Side-chain recognition between a nanobody and a recombinase

A glutamate on a loop of the target, a recombinase from Alcaligenaceae, is held by the starting nanobody through its charge, its backbone and the surface of its side chain. Structures and outcomes here are computed, not measured, with each effect drawn from a comparison of predicted interfaces.

Target sequence: MKGRPVTVEQKRFHDQMASLGCIASWKDGFFDPMVSIHHIDGRTKPNAHWLVLPLSAGNHQHGTGAPGRIAVHPHKGQFEARYGKQMDLLRECIQMLLARGVDVPEAELEAAGMKKENPATAVTVLGAIQRYTEVY

Starting nanobody: QVQLQESGGGLVQPGGSLRLSCAASGLTSSNNVMSWYRQAPGKERELVATTYGPFGYIQYADSVKGRFTISRDNAKNTVSLQMNSLKPEDTAVYYCNLLLFRPGVISEYWGQGTQVTVSS

Folding the sequences together gives this model.
Amino acid sequence: MKGRPVTVEQKRFHDQMASLGCIASWKDGFFDPMVSIHHIDGRTKPNAHWLVLPLSAGNHQHGTGAPGRIAVHPHKGQFEARYGKQMDLLRECIQMLLARGVDVPEAELEAAGMKKENPATAVTVLGAIQRYTEVY
Amino acid sequence: QVQLQESGGGLVQPGGSLRLSCAASGLTSSNNVMSWYRQAPGKERELVATTYGPFGYIQYADSVKGRFTISRDNAKNTVSLQMNSLKPEDTAVYYCNLLLFRPGVISEYWGQGTQVTVSS
């Protein structure tokens, strides 16, 4: 079994995601920096390396962390009932990266189903304040 | 519609303090980022301080850590930047920035800027 190779841009994204700490732990109200990268939908699809979550051992694999942690493997249903759908967790991670001023690649945003409103800002980029200031 | 109103800039001596404020109107959710950026003449705009509502996340640029404090009043949708121990290199136009997150959509808003000048 083989997965797609990870590009340099994707590896950089994974490092940024890991820097956030475990997203499930944040939902539980605490910071856990010891994470691995979990692939939401395997490693073989075109967007596979964009669809990732930073998870602590106990939230990633059953039996590998503190007792009582809900792990996505094999307990996906329980994990999602507690923490939310994995694609929603991905979007939350992206929002945290954006808050840090991290340049999130367009391919990642697209894979996560996120789009910047007003890239019609192409219309407003040269006059980004334009709609606000020219009207008034 | 979302609007940002900045205040608090001015002229101050080195070592002095100023407090900037930015009020956001039209917000419907706390799932957003409110930030302060600054731009000195001839330089690129840079992030100074940021806060992300859902987790209470706060981050500062290294050059301002320990001197600047960002705070947020979610009831008023207001972010403030307390700037202490000001230096001439802090001279810049300071901009309030908002990233608003809605399902599948990221919207960005900028204030008009407020001048901070640190000079004898």
């Amino acid at each position: 079994m083989k997965g797609r190779p990870v590009t340099v841009e994707q590896k950089r994204f994974h490092d940024q995601m890991a820097s956030l700490g475990c997203i499930a732990s944040w939902k539980d109200g605490f910071f856990d920096p010891m994470v691995s990268i979990h692939h939401i939908d395997g490693r073989t699809k075109p967007n596979a390396h964009w669809l990732v979550l930073p998870l602590s051992a106990g939230n990633h694999q059953h039996g590998t962390g503190a007792p009582g942690r809900i792990a996505v493997h094999p307990h996906k249903g329980q994990f999602e009932a507690r923490y939310g759908k994995q694609m929603d967790l991905l979007r939350e991670c992206i929002q945290m990266l954006l808050a840090r001023g991290v340049d999130v690649p367009e391919a990642e945003l697209e894979a996560a189903g996120m789009k910047k409103e007003n890239p019609a800002t192409a219309v407003t980029v040269l006059g980004a304040i334009q709609r606000y200031t020219e009207v008034y | 519609q979302v609007q940002l109103q900045e205040s608090g800039g001015g002229l101050v001596q080195p070592g002095g303090s100023l407090r900037l404020s930015c009020a956001a109107s039209g917000l419907t959710s706390s799932n957003n980022v409110m930030s302060w950026y600054r731009q000195a003449p001839g330089k690129e705009r840079e992030l100074v301080a940021t806060t992300y509502g859902p987790f209470g996340y706060i981050q500062y640029a290294d050059s301002v850590k320990g001197r600047f404090t960002i705070s947020r009043d979610n009831a008023k949708n207001t972010v403030s930047l307390q700037m202490n121990s000001l230096k001439p290199e802090d001279t810049a136009v300071y901009y309030c920035n908002l990233l608003l997150f809605r399902p599948g959509v990221i919207s960005e808003y900028w204030g008009q800027g407020t001048q901070v000048t640190v000079s004898s």

Numbering is sequential along each chain and follows no antibody scheme. The glutamate is target Glu117. It forms a salt bridge with Arg102 in the binder's third binding loop, CDR3, which also pairs backbone to backbone with target Lys115 and Glu117. The rest of the site is mainly helical and centres on target Gln95, Met96, Leu98, Ala99 and Arg100. Each trial mutates the baseline, the best design so far, and only an improvement is carried forward.

According to the prediction, p.Phe101Pro in CDR3 makes the binder worse at holding the target. The phenylalanine rests against target Gln95 and Leu98, whereas the proline variant cannot be placed on the target with confidence. Proline both removes the aromatic surface and constrains the backbone, and either could be responsible.

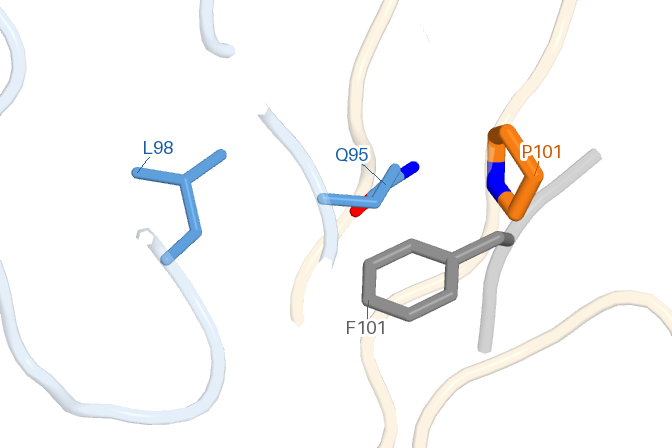
The p.Phe101Pro site with target Gln95 and Leu98, showing the old side chain in gray, the new one in orange and target residues in blue. Here and below, any dashes link polar atoms that lie close in one sampled model; the discussion ignores those that don't recur across predictions.

Checked in silico, p.Val105Ala in CDR3 looks like a downgrade. The valine lies against target Glu117, and with alanine no reliable binding arrangement emerges. A lone methyl group may offer too little surface to support the pairing of the binder and target loops.

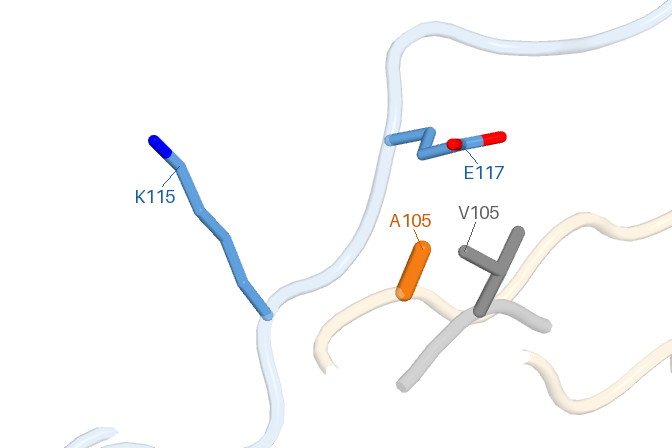
The p.Val105Ala site with target Lys115 and Glu117.

Variant p.Phe101Leu behaves in the model as a compromised binder. Leucine keeps the hydrophobic character that suits target Leu98, yet the position of the binder is again uncertain. Since leucine lacks proline's backbone constraint, the broad, flat ring against target Gln95 and Leu98 is probably what both variants miss.

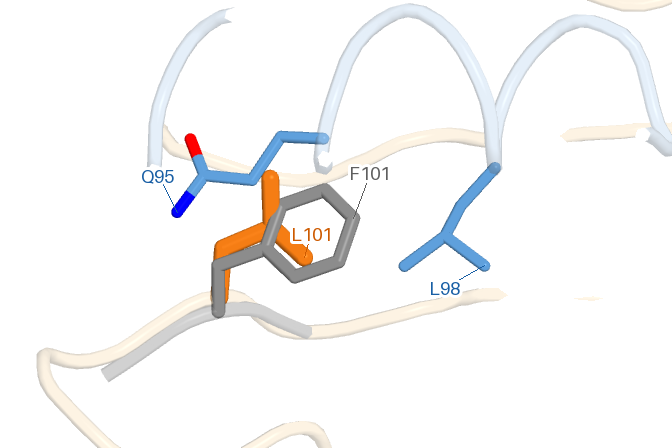
Variant p.Phe101Leu laid onto the baseline's pose, with target Gln95 and Leu98.

In silico, p.Ser107Ala in CDR3 should leave affinity about where it is. The serine's hydrogen bond to target Glu117 gives way to simple contact by the alanine. The hydroxyl seems dispensable, perhaps because water can satisfy the glutamate about as well. The baseline keeps serine.

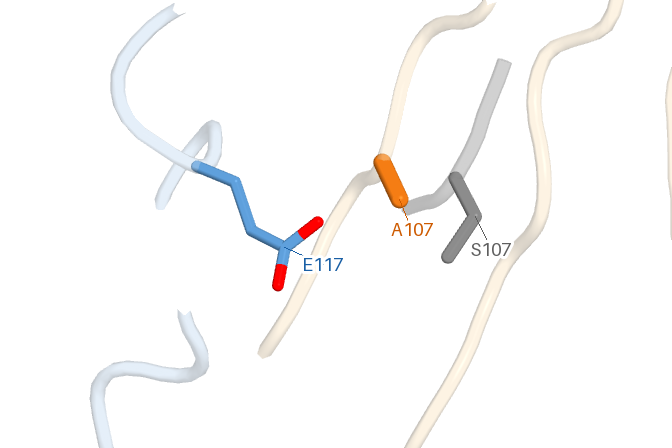
The p.Ser107Ala site with target Glu117.

The p.Gly104Leu variant, altered in CDR3, is expected to bind about as well as the baseline. The backbone hydrogen bond to target Lys115 survives, and the new side chain reaches target Arg91 and Gly113. The binder shifts, so that its Glu108 pairs with the backbone of target Glu117 and its Tyr109 meets target Pro119, while its Gln59 leaves target Arg100. The added contacts bring no evident net benefit.

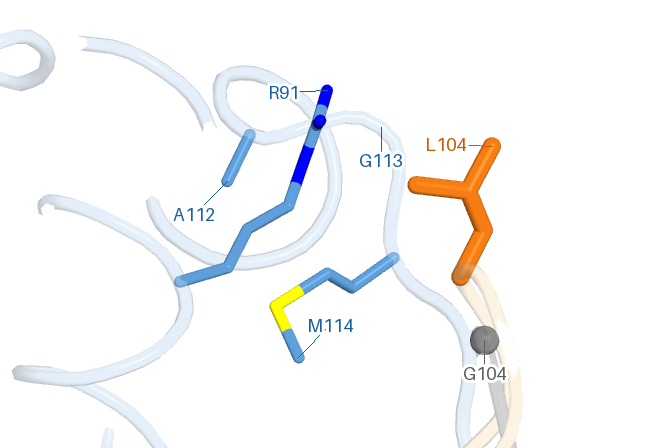
The p.Gly104Leu site with target Arg91, Ala112, Gly113 and Met114.

The prediction for p.Val105Asp is a weaker hold on the target. Where valine leans on target Glu117, aspartate gives no trustworthy model of the complex. Like charges may repel, although the alanine result suggests that losing nonpolar bulk is damaging in itself.

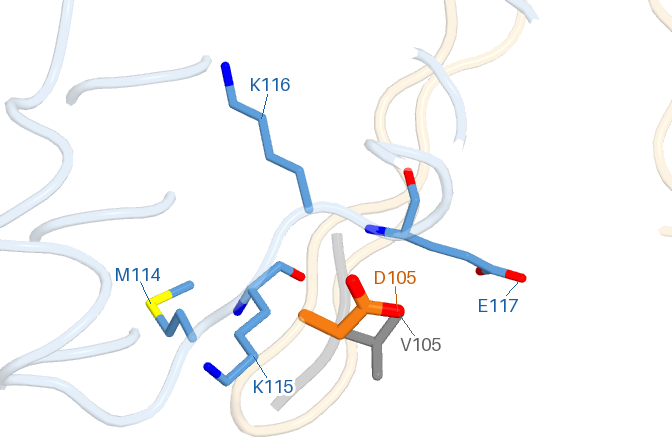
Variant p.Val105Asp laid onto the baseline's pose, with target Met114, Lys115, Lys116 and Glu117.

Examined computationally, p.Asn31Thr in CDR1 looks like a major upgrade, and it becomes the baseline. Asparagine hydrogen-bonds to target Gln95, which threonine only grazes. The binder settles into a new position, with its Thr50 now pressed against target Ala99. Giving up a polar contact may allow a better fit along the helix, though the contacts alone hardly explain so large a gain.

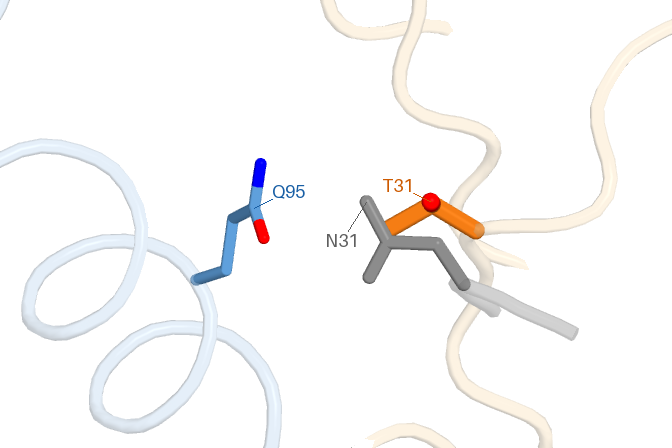
The p.Asn31Thr site with target Gln95.

Variant p.Glu108Lys in CDR3 is modelled as an improved binder and is carried forward. The glutamate has no lasting partner, whereas lysine lies against target Tyr136. As the binder shifts, its Phe55 gains target Glu92 and its Ile106 trades packing against target Lys116 for Leu98, while its Tyr57 stops resting on target Arg100. Lysine's long, positively tipped chain suits an aromatic neighbour, which may account for the gain together with the repositioning.

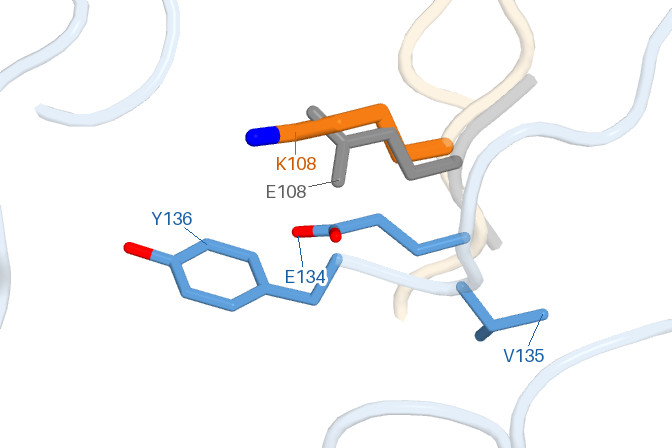
The p.Glu108Lys site with target Glu134, Val135 and Tyr136.

By computation, p.Gly56Ser in CDR2 should not appreciably alter affinity. Neither residue engages the target steadily. Elsewhere, binder Tyr57 settles back on target Arg100 and binder Tyr109 meets target Thr121 and Ala122, to no clear advantage. The position appears to tolerate a small side chain without using it.

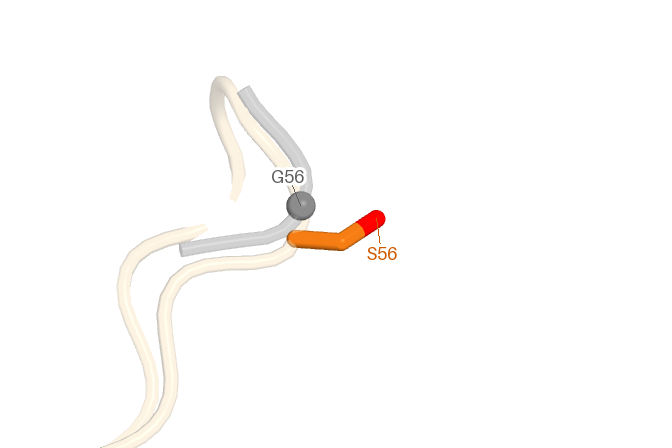
The p.Gly56Ser site, with no target residue near enough to be drawn.

The p.Tyr52Gly variant, altered in CDR2, is predicted to bind less tightly than the baseline. Tyrosine hydrogen-bonds to target Gln95 and covers both Gln95 and Met96, and glycine does neither. Binder Pro54 comes into contact with that surface, but binder Thr50 and Phe55 lose their packing against target Ala99 and Glu92, respectively. The small proline ring seems an inadequate substitute for a phenol.

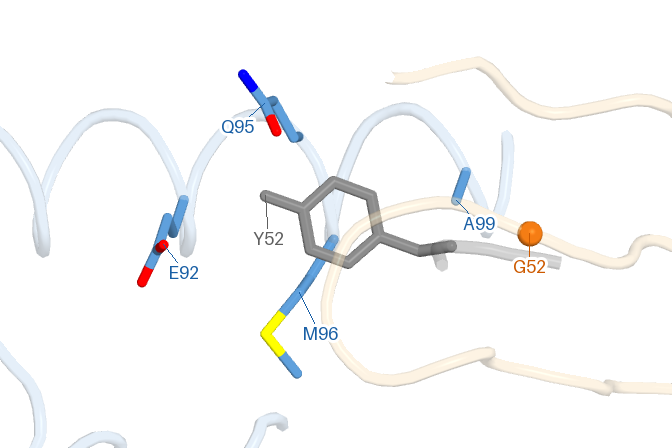
The p.Tyr52Gly site with target Glu92, Gln95, Met96 and Ala99.

According to the model, p.Ser35Leu in CDR1 makes the binder much worse at holding the target. Both side chains merely brush target Ala99, and binder Tyr57 even regains its packing against target Arg100, so the contacts do not explain the loss. One possibility is that leucine crowds neighbouring residues on the nanobody's own binding face.

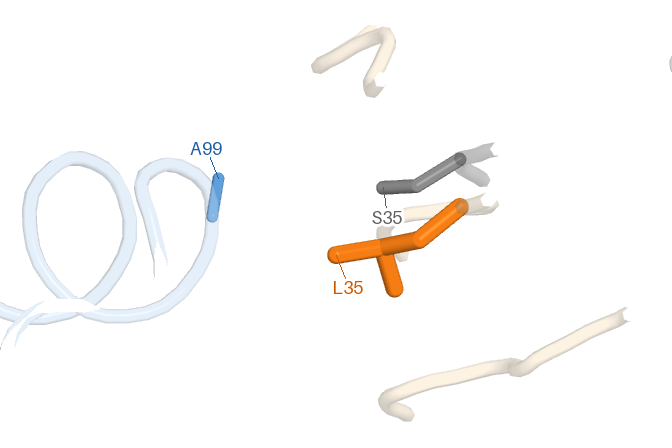
The p.Ser35Leu site with target Ala99.

Tested in silico, p.Val33Ala in CDR1 looks like an upgrade, and it joins the baseline. Alanine keeps the contact that valine makes with target Ala99. Binder Tyr57 now lies along target Arg100, and Trp110 in the binder's framework reaches target Tyr132. The smaller side chain plausibly lets the surrounding surfaces close together more easily.

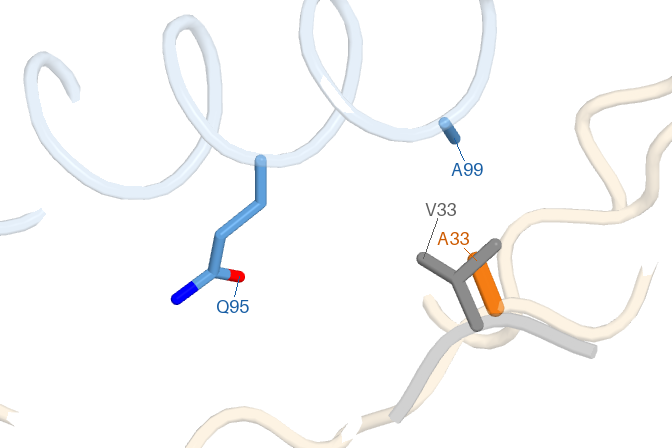
The p.Val33Ala site with target Gln95 and Ala99.

Variant p.Ile106Leu in CDR3 comes out of the prediction as a poorer binder. Isoleucine nestles among target Leu98, Leu109, Met114 and Tyr136. Leucine preserves the backbone hydrogen bonds to target Lys115 and Glu117 and still meets Met114 and Tyr136, but exchanges the target leucines for Lys116. Binder Trp110 also loses target Tyr132. Because these side chains are isomers, the hydrophobic patch appears to select for the position of the branch.

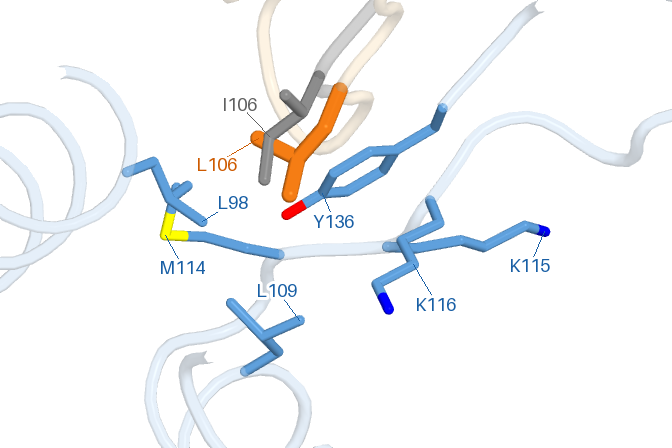
The p.Ile106Leu site with target Leu98, Leu109, Met114, Lys115, Lys116 and Tyr136.

In silico, p.Thr31Val should make little difference to affinity. Valine, like threonine, only skims target Gln95, and binder Ile106 loses touch with target Leu109 at no clear cost. Threonine stays, but its advantage over asparagine probably comes from the compact, branched shape it shares with valine rather than from its hydroxyl.

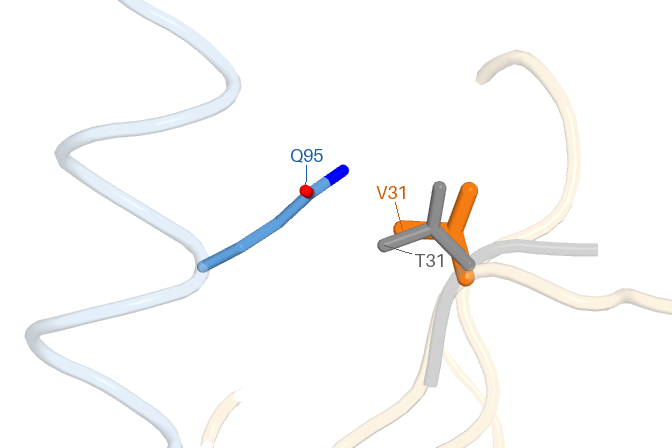
The p.Thr31Val site with target Gln95.

The p.Tyr57Asn variant, altered in CDR2, is computed to bind roughly as tightly as the baseline. Tyrosine spans target Trp26, Met96 and Arg100 and hydrogen-bonds to the arginine, while asparagine retains only Trp26. Binder Tyr52 gains target Ala99, and binder Trp110 lets go of target Glu134. The contacts do not explain why so much can be shed, and they show how a well-connected residue can look more important than it proves to be.

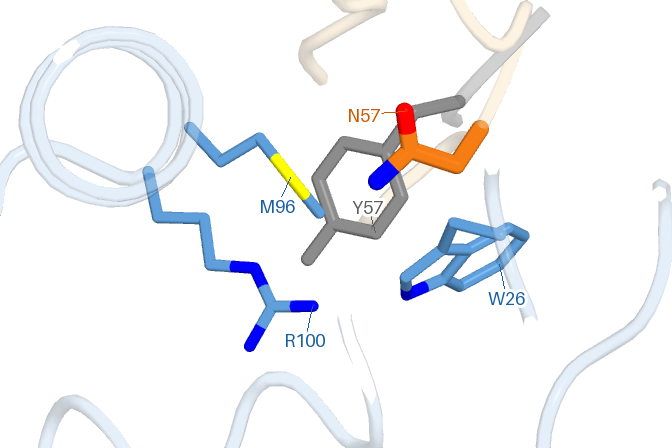
The p.Tyr57Asn site with target Trp26, Met96 and Arg100.

According to the prediction, p.Ser35Tyr greatly weakens the binder's hold. Serine scarcely reaches target Ala99, whereas tyrosine presses on it and hydrogen-bonds to its backbone. Meanwhile binder Leu47, Thr50 and Tyr57 lose their packing against target Arg100, Ala99 and Trp26, respectively. Taken with the leucine result, this suggests that position 35 has no room for bulk, even when that bulk makes a bond of its own.

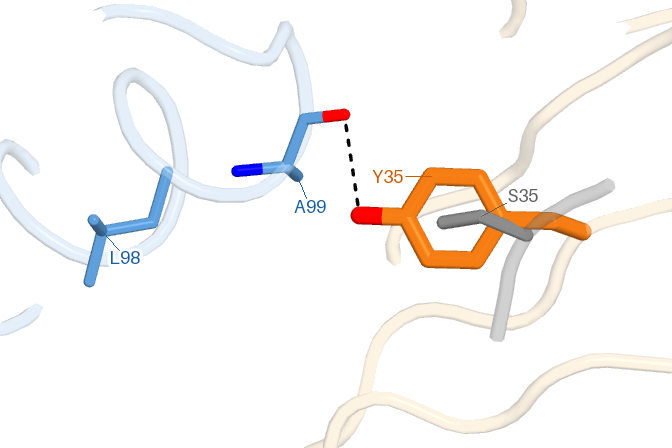
The p.Ser35Tyr site with target Leu98 and Ala99.

Checked in the model, p.Tyr109Met in CDR3 looks like a wash. Tyrosine makes only glancing contact with target Ala120, and methionine rests on target Tyr132 instead. Neither side chain seems to offer an advantage over the other, and the baseline is unchanged.

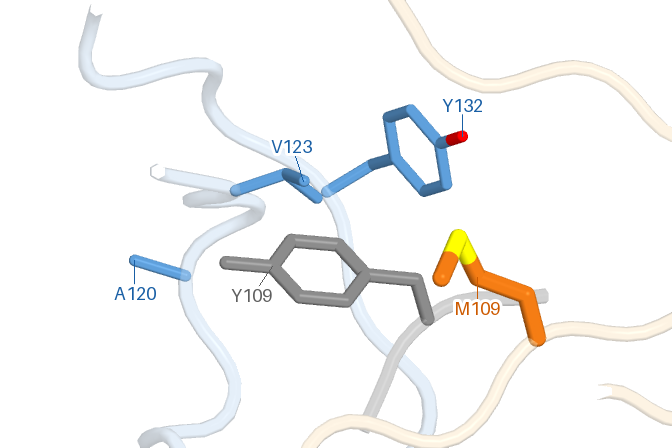
The p.Tyr109Met site with target Ala120, Val123 and Tyr132.

Variant p.Val105Leu is predicted to be about equivalent to the baseline and is not adopted. Leucine maintains valine's contact with target Glu117 and extends to target Lys115. Set beside alanine and aspartate, it suggests that this position needs a nonpolar side chain at least as large as valine, with no reward for the extra length.

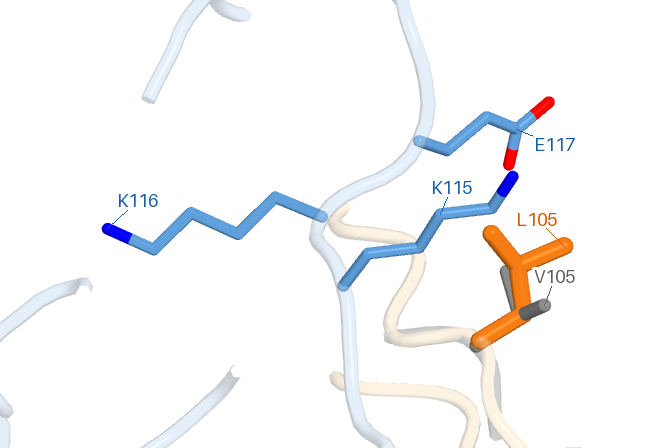
The p.Val105Leu site with target Lys115, Lys116 and Glu117.

The best design overall is p.Asn31Thr/p.Val33Ala/p.Glu108Lys. It is predicted to bind far better than the starting nanobody, and its interface is modelled with confidence.

Final nanobody: QVQLQESGGGLVQPGGSLRLSCAASGLTSSTNAMSWYRQAPGKERELVATTYGPFGYIQYADSVKGRFTISRDNAKNTVSLQMNSLKPEDTAVYYCNLLLFRPGVISKYWGQGTQVTVSS

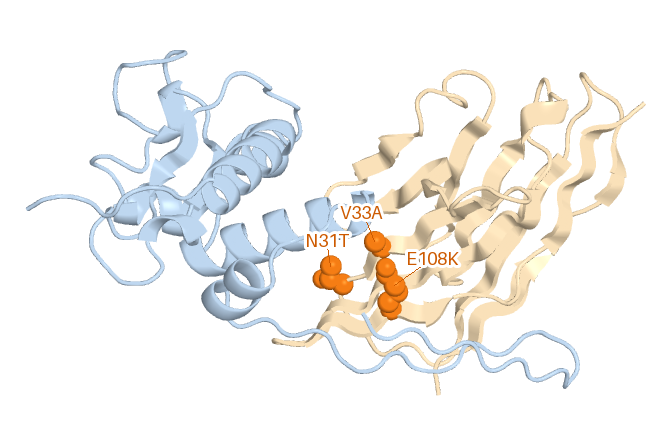
The whole final complex, with the target in pale blue, the binder in pale orange and the side chains of p.Asn31Thr/p.Val33Ala/p.Glu108Lys as orange spheres.

Against this target, the predictions favor a CDR3 that pairs its backbone with target Lys115 and Glu117 and supports that pairing with well-shaped nonpolar side chains: valine or leucine at binder position 105, and isoleucine at 106. Binder Arg102 keeps its salt bridge, although no trial tests its worth. Lysine is preferred to glutamate at binder position 108, beside target Tyr136. Over the target helix, the favored combination is aromatic cover from binder Tyr52 and Phe101 with compact residues in CDR1, namely threonine or valine at 31, alanine at 33 and serine at 35.

Binder positions 56, 57, 104, 107 and 109 each tolerate the one replacement tried. The predictions argue against removing the rings at 52 and 101, shrinking residue 105 or making it acidic, moving the branch at 106 and, most strongly, putting a bulky side chain at 35.